# Fitting a nanobody to the helical face of YgiN

One helical face of the quinol monooxygenase YgiN from Acidaminobacter poses a mixed chemical problem. Leucines and alanines lie close to glutamates, amides and a lysine, so a partner covering the greasy parts must also accommodate polar groups that are costly to remove from water.

Target sequence, possibly one domain of the protein: MIKVVSKNQVPTENIEAFKALAAKMVEETVKEDGCIDYALFEDESNPNVLVFVETWESKAHLEAHFQAPHFKLYVPQMGELRTDKELSILKTV

Starting nanobody: QVQLQESGGGLVQAGGSLRLSCAASGSISSIRAATWYRQAPGKQREWVATMFKNGQVVYASSVEGRFTLSRDNAKNTVYLQMNSLKPEDTAVYYCNLKRKKRSYWGQGTQVTVSS

In silico complex, binder last:
């Protein structure tokens, strides 16, 4: 089981567009084989920090996700809307 | 260095259509995003729609299905086609074009939808 945390710093003017893109990404990603959980969260104290929290059955399922058409379509666009990204790919201890 | 001029606003009855134009003084082929915002008097500026370099568009839920954002690179112009207009669409509409490190704003065009 793999956990993924993707923190995105998003300027105020871009928050709504980022959330709209993220909704499209979530809609497709939850259909993928091995996607256990995939959602966007907002930091409770800082609305400019938007965080994907994901659970995948295996590293192989996560790697297939990186090759998905919706990943290639939406992730570069989300990149245009953020100023920074921090990605953590985590395994159970 | 890029100047934007919005046009196409005006007075229209509810249910009508308008097409807004955002004409750029230079090439728009390198623009990473084109966005429309709107602002009614006494309210905060509201995001309407964004088009990315690859042509994908995202819309605010309040306008999705009624508004269409497009561009014509040959004319250096971005368009917002507004159909099925409602009185709540009344606002000044602003165009924003984003390059890698800069955003460019137009002066705005008034849209008034009468009931």

Structures and outcomes alike were computed by a predictive model, with no assay behind them. Residues are numbered sequentially along each chain, not by an antibody scheme. A script made each design by swapping residues in the best design so far, here called the template.

## CDR2 and CDR3 against the helices

The first design carried F52S in CDR2, where the binder's Phe52 had rested against the target's Leu21, Gln77 and Leu81. Predicted affinity fell sharply relative to the starting template, and the model could not place the binder reliably. Serine was probably too small and polar to cover the leucines.

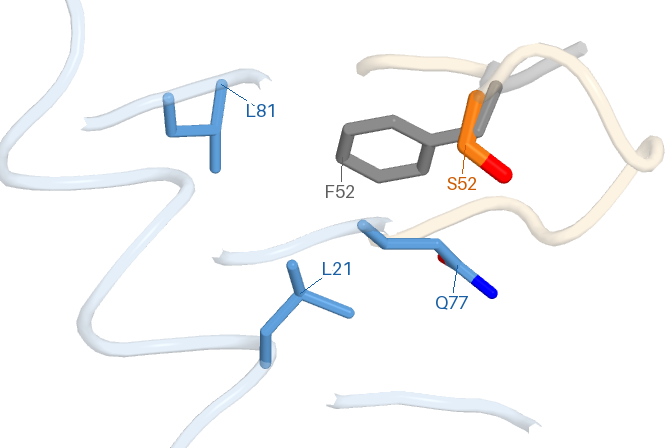
F52S laid onto the template's pose near Leu21, Gln77 and Leu81, with the old side chain gray, the new one orange and target residues blue. These views use one predicted model apiece and draw its polar contacts as dashes; the text goes by what most predictions agree on, which may be fewer bonds.

K98Y replaced a CDR3 lysine that had hydrogen-bonded to the backbone of the target's Glu80. The swap was expected to raise affinity, and this design became the template. Tyr98 lay against the target's Pro11 and Asn14, suggesting that a broad ring was worth more here than the hydrogen bond. Elsewhere, binder residues Tyr37, Thr50 and Gln56 picked up the target's Glu13, Ala17 and Gln77, respectively, while Gln56 left the target's Tyr74 and the binder's Val58 eased away from Ala20 and Lys24.

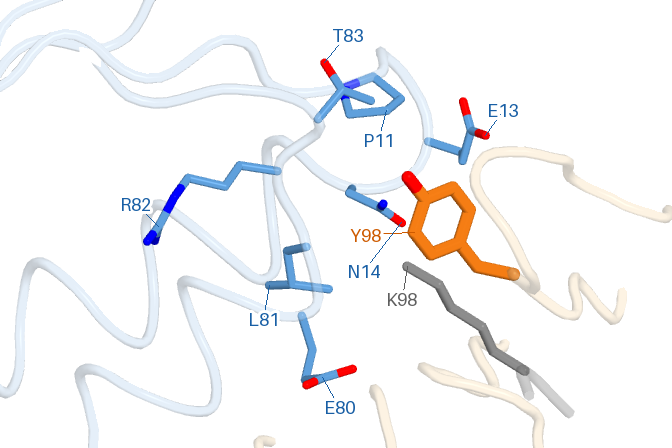
K98Y with target residues Pro11, Asn14, Glu80 and Leu81.

F52H and Y98R together changed the ring over the target's leucines and the ring beside its Pro11 and Asn14. The pair was likely a major setback. No convincing complex emerged. Both swaps put more polar groups against largely nonpolar surface, but their effects could not be separated.

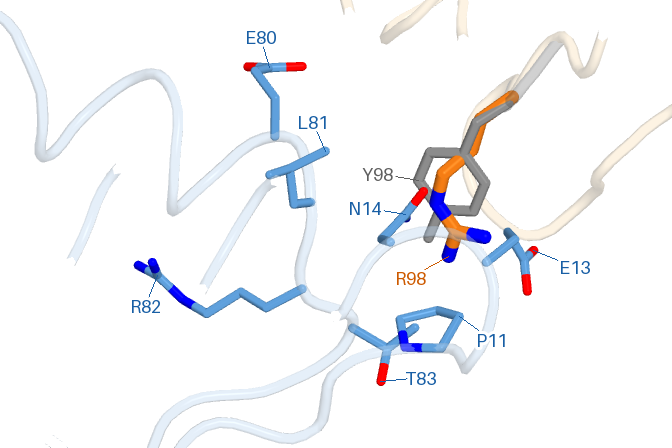
Y98R laid onto the template's pose near target Pro11, Asn14 and Leu81.

## Around the target's Glu80 and Gln77

R32Y came with N54D. The binder's Arg32, in CDR1, had formed a salt bridge with the target's Glu80, while Asn54 in CDR2 had only grazed Gln77. What the swaps produced was much weaker predicted binding, with no dependable pose. Removing a positive charge and adding a negative one near a glutamate may both have contributed.

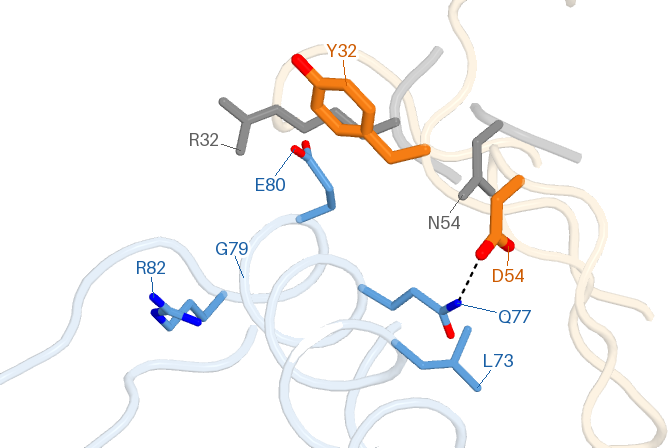
R32Y and N54D with target Gln77, Glu80 and Arg82.

N54R changed that same asparagine, at the edge of the target's Gln77, on its own. The variant was one to drop, modelled as binding worse than the template. Arg54 found no lasting partner, so its added charge apparently bought nothing, though the loss of so faint a contact hardly explained the decline.

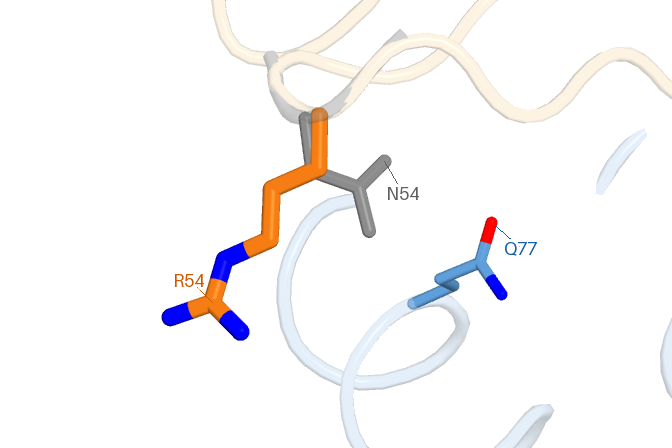
N54R beside target Gln77.

## Across the middle of the site

R32M, F52L, Y98M and K101N altered the binder's contacts with, respectively, the target's Glu80, its leucine patch, Pro11 and Asn14, and Thr83. Should the binder carry all four, the prediction ran, its affinity would fall steeply. The model settled on no pose. A salt bridge and aromatic packing had been removed together, so no single swap could be blamed.

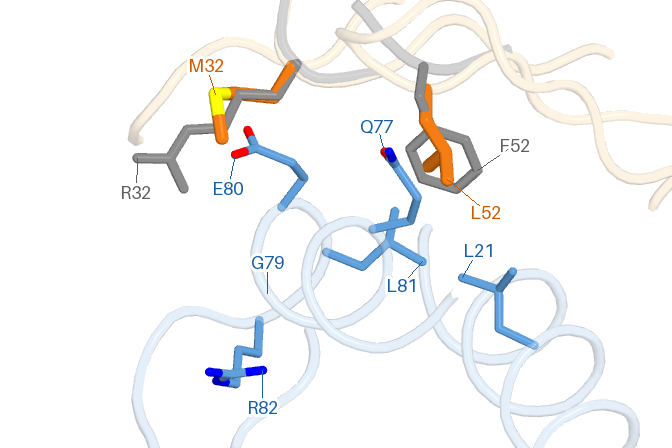
F52L and R32M laid onto the template's pose near target Leu21, Glu80 and Leu81.

T50E replaced a CDR2 threonine that had sat against the target's Ala17. Computed affinity dropped far below the template's, and the binder's placement became uncertain. A longer, charged side chain probably had neither room nor a compensating partner there.

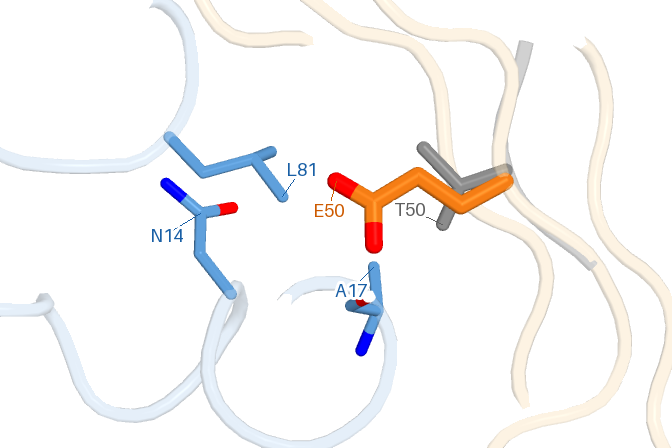
T50E laid onto the template's pose near target Asn14, Ala17 and Leu81.

The next design combined F52W, Y98K, K101D and S103T. Besides the rings at 52 and 98, it changed Lys101, which had touched the target's Thr83, and Ser103, which had hydrogen-bonded to the target's Glu13. The set was expected to lower affinity greatly. No trustworthy pose resulted. Tryptophan may have been too bulky, but this design could not show that.

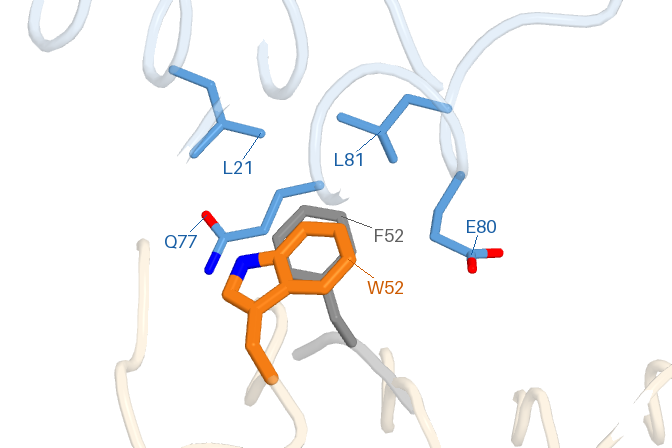
F52W with target Leu21, Gln77, Glu80 and Leu81.

Y98E changed only the tyrosine lying against the target's Pro11 and Asn14. It was likely a severe setback, and the complex was no longer well defined. Glutamate gave up the ring's surface and brought negative charge near the target's Glu13 and Glu80, which may have repelled it.

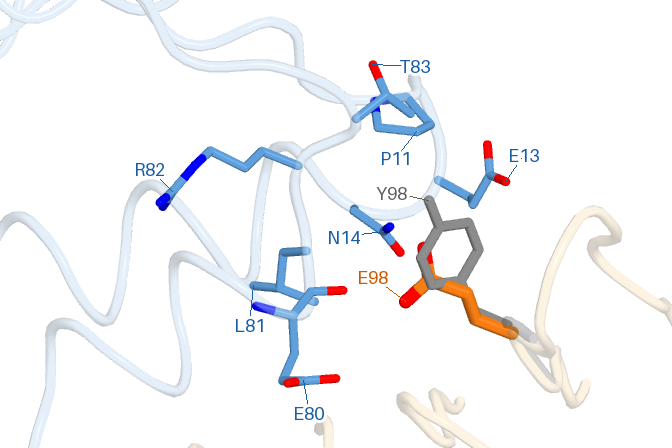
Y98E laid onto the template's pose near target Pro11, Glu13, Asn14 and Glu80.

## Toward the target's Leu73 and Tyr74

Q56Y replaced a CDR2 glutamine that had hydrogen-bonded to the target's Gln77. What it produced was tighter predicted binding, and it joined K98Y in the template. Tyr56 spread over the target's Leu21, Leu73 and Tyr74, probably extending the hydrophobic contact begun by the binder's Phe52.

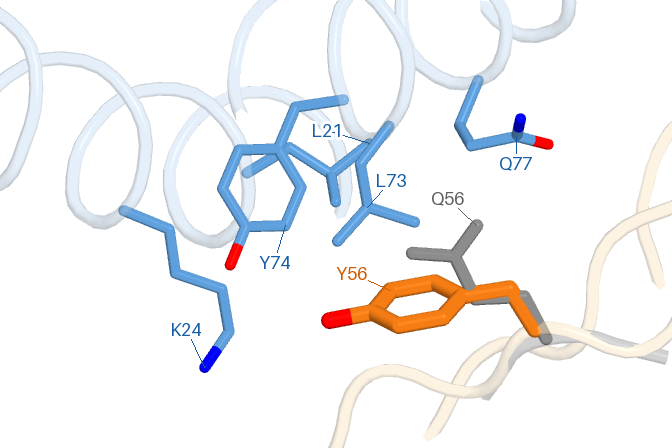
Q56Y with target Leu21, Leu73, Tyr74 and Gln77.

F52Y, N54D, Y56H and Y98F followed together. The old CDR2 residues had faced the target's leucines, Tyr74 and Gln77, and Tyr98 by now touched its Leu81 as well as Pro11 and Asn14. This variant was a discard, predicted to bind far worse. The pose shifted, and His56 only brushed the target's Leu21 and Gln77. Tyr52 added a hydrogen bond to the target's Ala17 backbone, Asp54 engaged its Gln77, and Phe98 kept the old ring's contacts. Lost packing at 56 and the new charge at 54 were plausible causes, neither isolated.

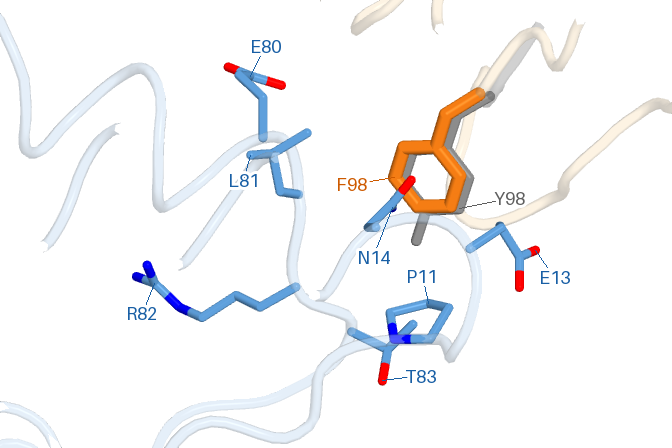
Y98F with target Pro11, Asn14 and Leu81.

## CDR1 and the target's Glu13 flank

A34S changed a CDR1 alanine with no regular target contact. Were the binder to carry it, predicted affinity would hold about steady, so the template was retained. Serine made no lasting contact either, consistent with a position outside the interface.

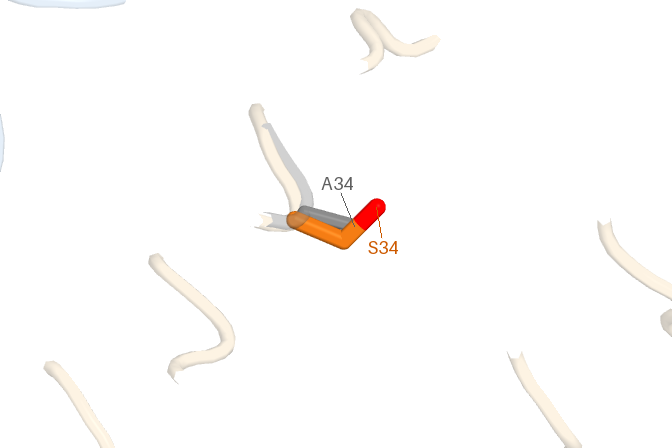
A34S, with no target residue close enough to draw.

S29A, Y98K, K101S and S103Y came next. Ser29 had no steady partner, Tyr98 had covered the target's Pro11 patch, Lys101 had hydrogen-bonded to its Thr83 backbone, and Ser103 to its Glu13. Modelled affinity decreased against the template. Lys98 formed a salt bridge with the target's Glu80 and Tyr103 hydrogen-bonded to its Asn14, while Ala29 and Ser101 stayed unengaged. The binder's Glu64 also paired with the target's Lys24, but packing around the target's Glu13 and Ala17 thinned. The new polar links apparently did not repay those losses.

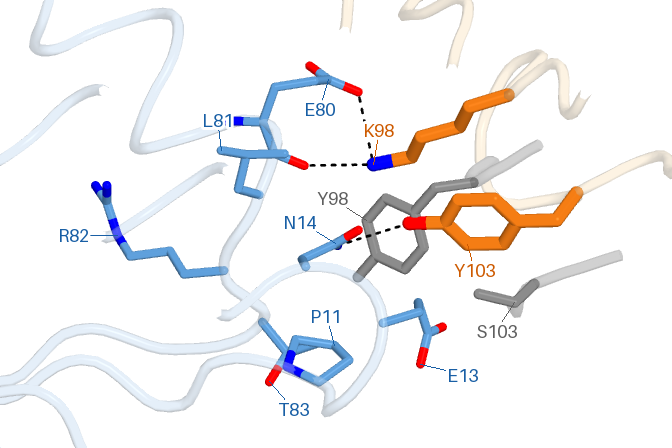
Y98K and S103Y with target Pro11, Glu13, Asn14 and Glu80.

S103D alone replaced the serine hydrogen-bonded to the target's Glu13. It was expected to cut affinity drastically, and no reliable arrangement was found. The likely reason was that a hydrogen-bond donor had become a carboxylate facing another carboxylate.

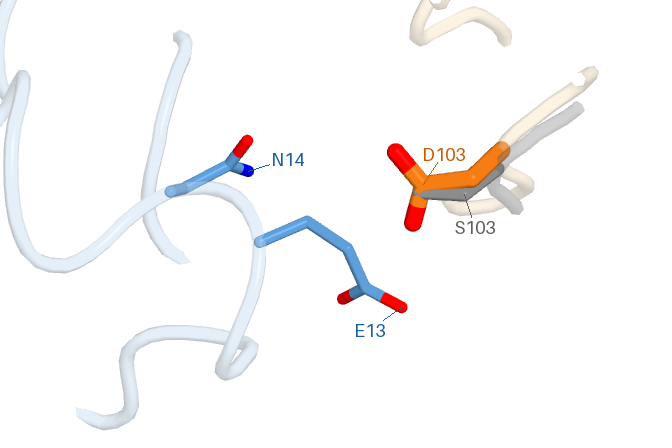
S103D beside target Glu13 and Asn14.

## The target's Leu21 patch and its rim

F52D replaced the ring lying on the target's Leu21, Gln77 and Leu81. It was likely a large setback, leaving the model unsure where the binder sat. As with serine, a short polar group probably could not cover the leucines, and burying a charge would have added to the cost.

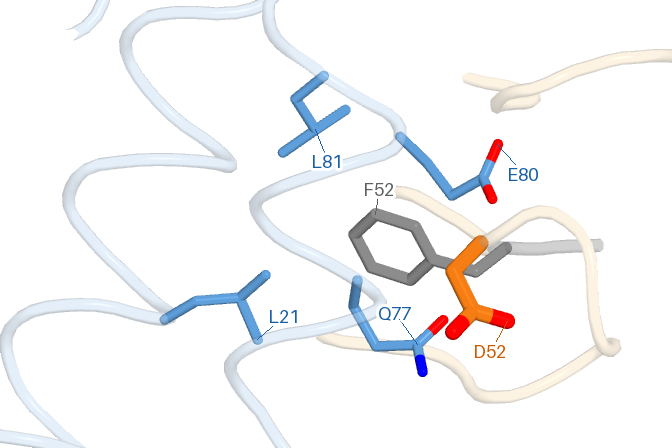
F52D laid onto the template's pose near target Leu21, Gln77 and Leu81.

N54S and V58I changed light contacts: Asn54 had skimmed the target's Gln77, and Val58 its Ala17, Ala20, Leu21 and Lys24. What the pair produced was stronger computed binding, and both entered the template. Ser54 hydrogen-bonded to Gln77, Ile58 settled against Ala20, Leu21 and Lys24, and the binder's Tyr56 also reached Gln77. Isoleucine's extra carbon may have closed a gap, though either swap could have supplied the gain.

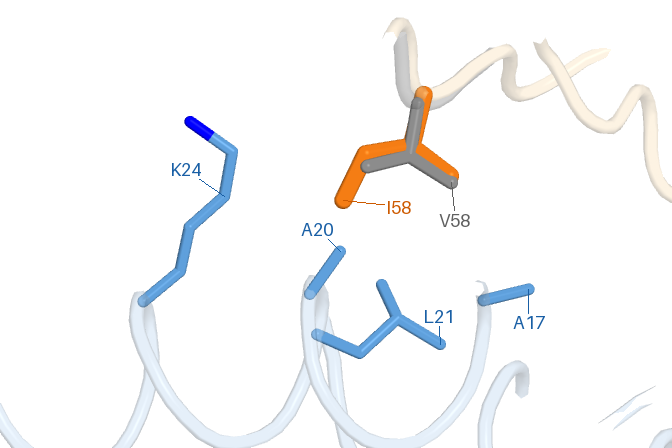
V58I with target Ala17, Ala20, Leu21 and Lys24.

F52L, I58W, Y98Q and S103T changed the binder residues over the target's leucines, Ala20 and Lys24, the Pro11 patch, and Glu13. The variant was one to set aside, with far poorer predicted binding. It gave no credible pose. Tryptophan could have crowded the helix, but losing the rings at 52 and 98 was an equally reasonable explanation.

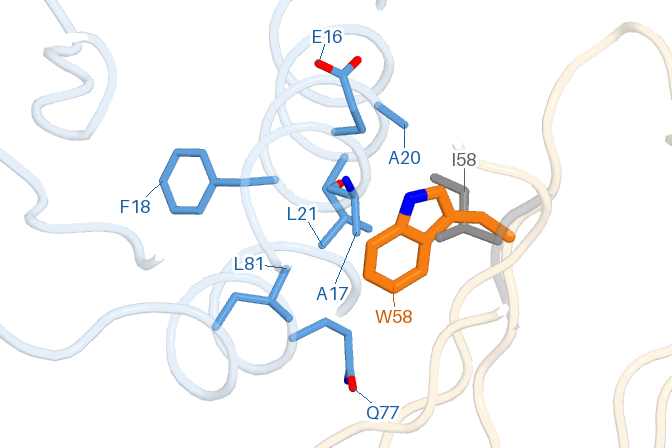
I58W laid onto the template's pose near target Ala17, Ala20 and Leu21.

F52Y and Y56I altered neighboring rings that shared the target's Leu21 and Gln77, with Tyr56 also covering Leu73 and Tyr74. Should the binder carry both, its affinity was expected to stay about level, and the template stood. Tyr52 kept the old contacts and hydrogen-bonded to the target's Ala17 backbone, while Ile56 held only Leu73 and Tyr74. The binder's Arg32 and Lys53 gained contacts with the target's Glu80, but Ser54 lost its hydrogen bond and some framework packing slipped. Gains and losses may have cancelled.

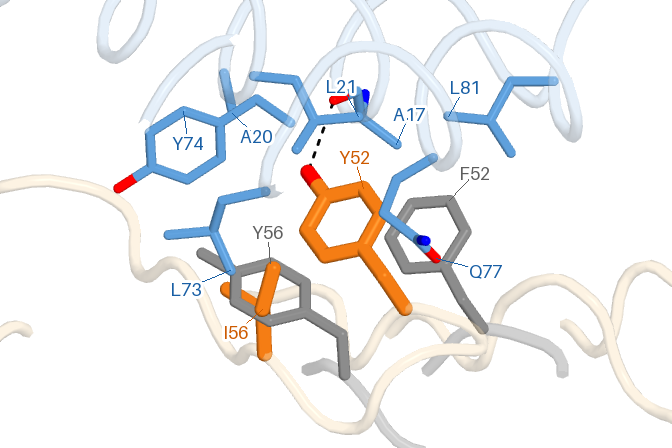
F52Y and Y56I with target Ala17, Leu21, Leu73 and Tyr74.

A34S, K53R, R99G and R102G all replaced binder residues without persistent target contacts. Predicted affinity increased over the template, and all four were kept. Arg53 formed a salt bridge with the target's Glu80, the other new residues stayed unengaged, and the binder's Lys101 no longer lay against Thr83. The salt bridge was an attractive explanation, and A34S alone had been neutral earlier, but the glycines could also have helped by reshaping CDR3.

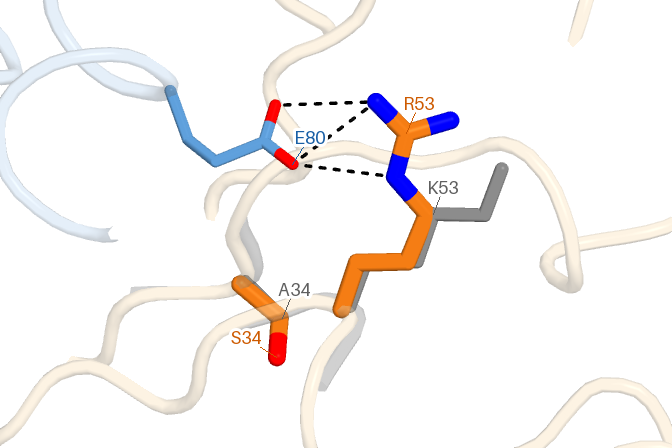
K53R and A34S with target Glu80.

## The whole interface

That design was the best overall, predicted to bind far better than the starting nanobody. It carried A34S, K53R, N54S, Q56Y, V58I, K98Y, R99G and R102G.

Final sequence: QVQLQESGGGLVQAGGSLRLSCAASGSISSIRASTWYRQAPGKQREWVATMFRSGYVIYASSVEGRFTLSRDNAKNTVYLQMNSLKPEDTAVYYCNLYGKKGSYWGQGTQVTVSS

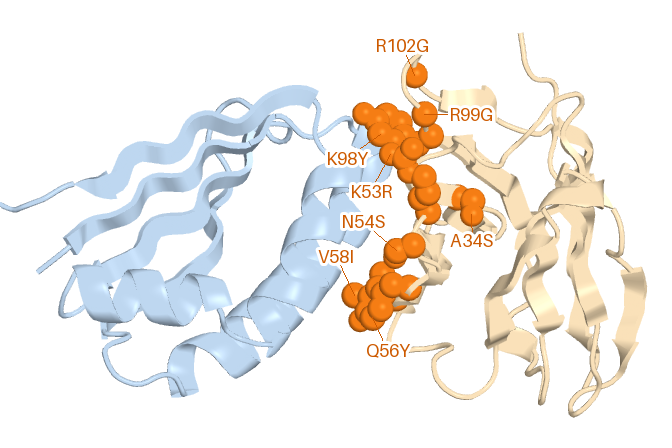
The whole final complex, with the target pale blue, the binder pale orange and side chains that differ from the start as orange spheres.

The predictions favored a hydrophobic center. That meant an aromatic ring at binder position 52 over the target's Leu21 and Leu81, tyrosine at 56 toward Leu73 and Tyr74, and tyrosine at 98 against Pro11, Asn14 and Leu81. Each had support from single swaps, although Tyr52 with Ile56 was a comparable alternative. The binder's Trp47, Thr50 and Ile58 covered the target helix from Glu16 to Lys24.

Around that center, the predictions favored complementary polar groups: arginines at binder positions 32 and 53 for the target's Glu80, and small hydroxyl side chains at 54 and 103 for its Gln77 and Glu13. Evidence for the arginines and Ser54 came only from combined swaps. The binder's Tyr37, Asn96 and Trp105 also met Glu13 but, like Trp47, were never varied.

The predictions disfavored acidic side chains at binder positions 50, 52, 98 and 103, a small polar residue at 52, and arginine at 54. No design that gave up the tyrosine at 98 was predicted to match its template, even when it gained salt bridges.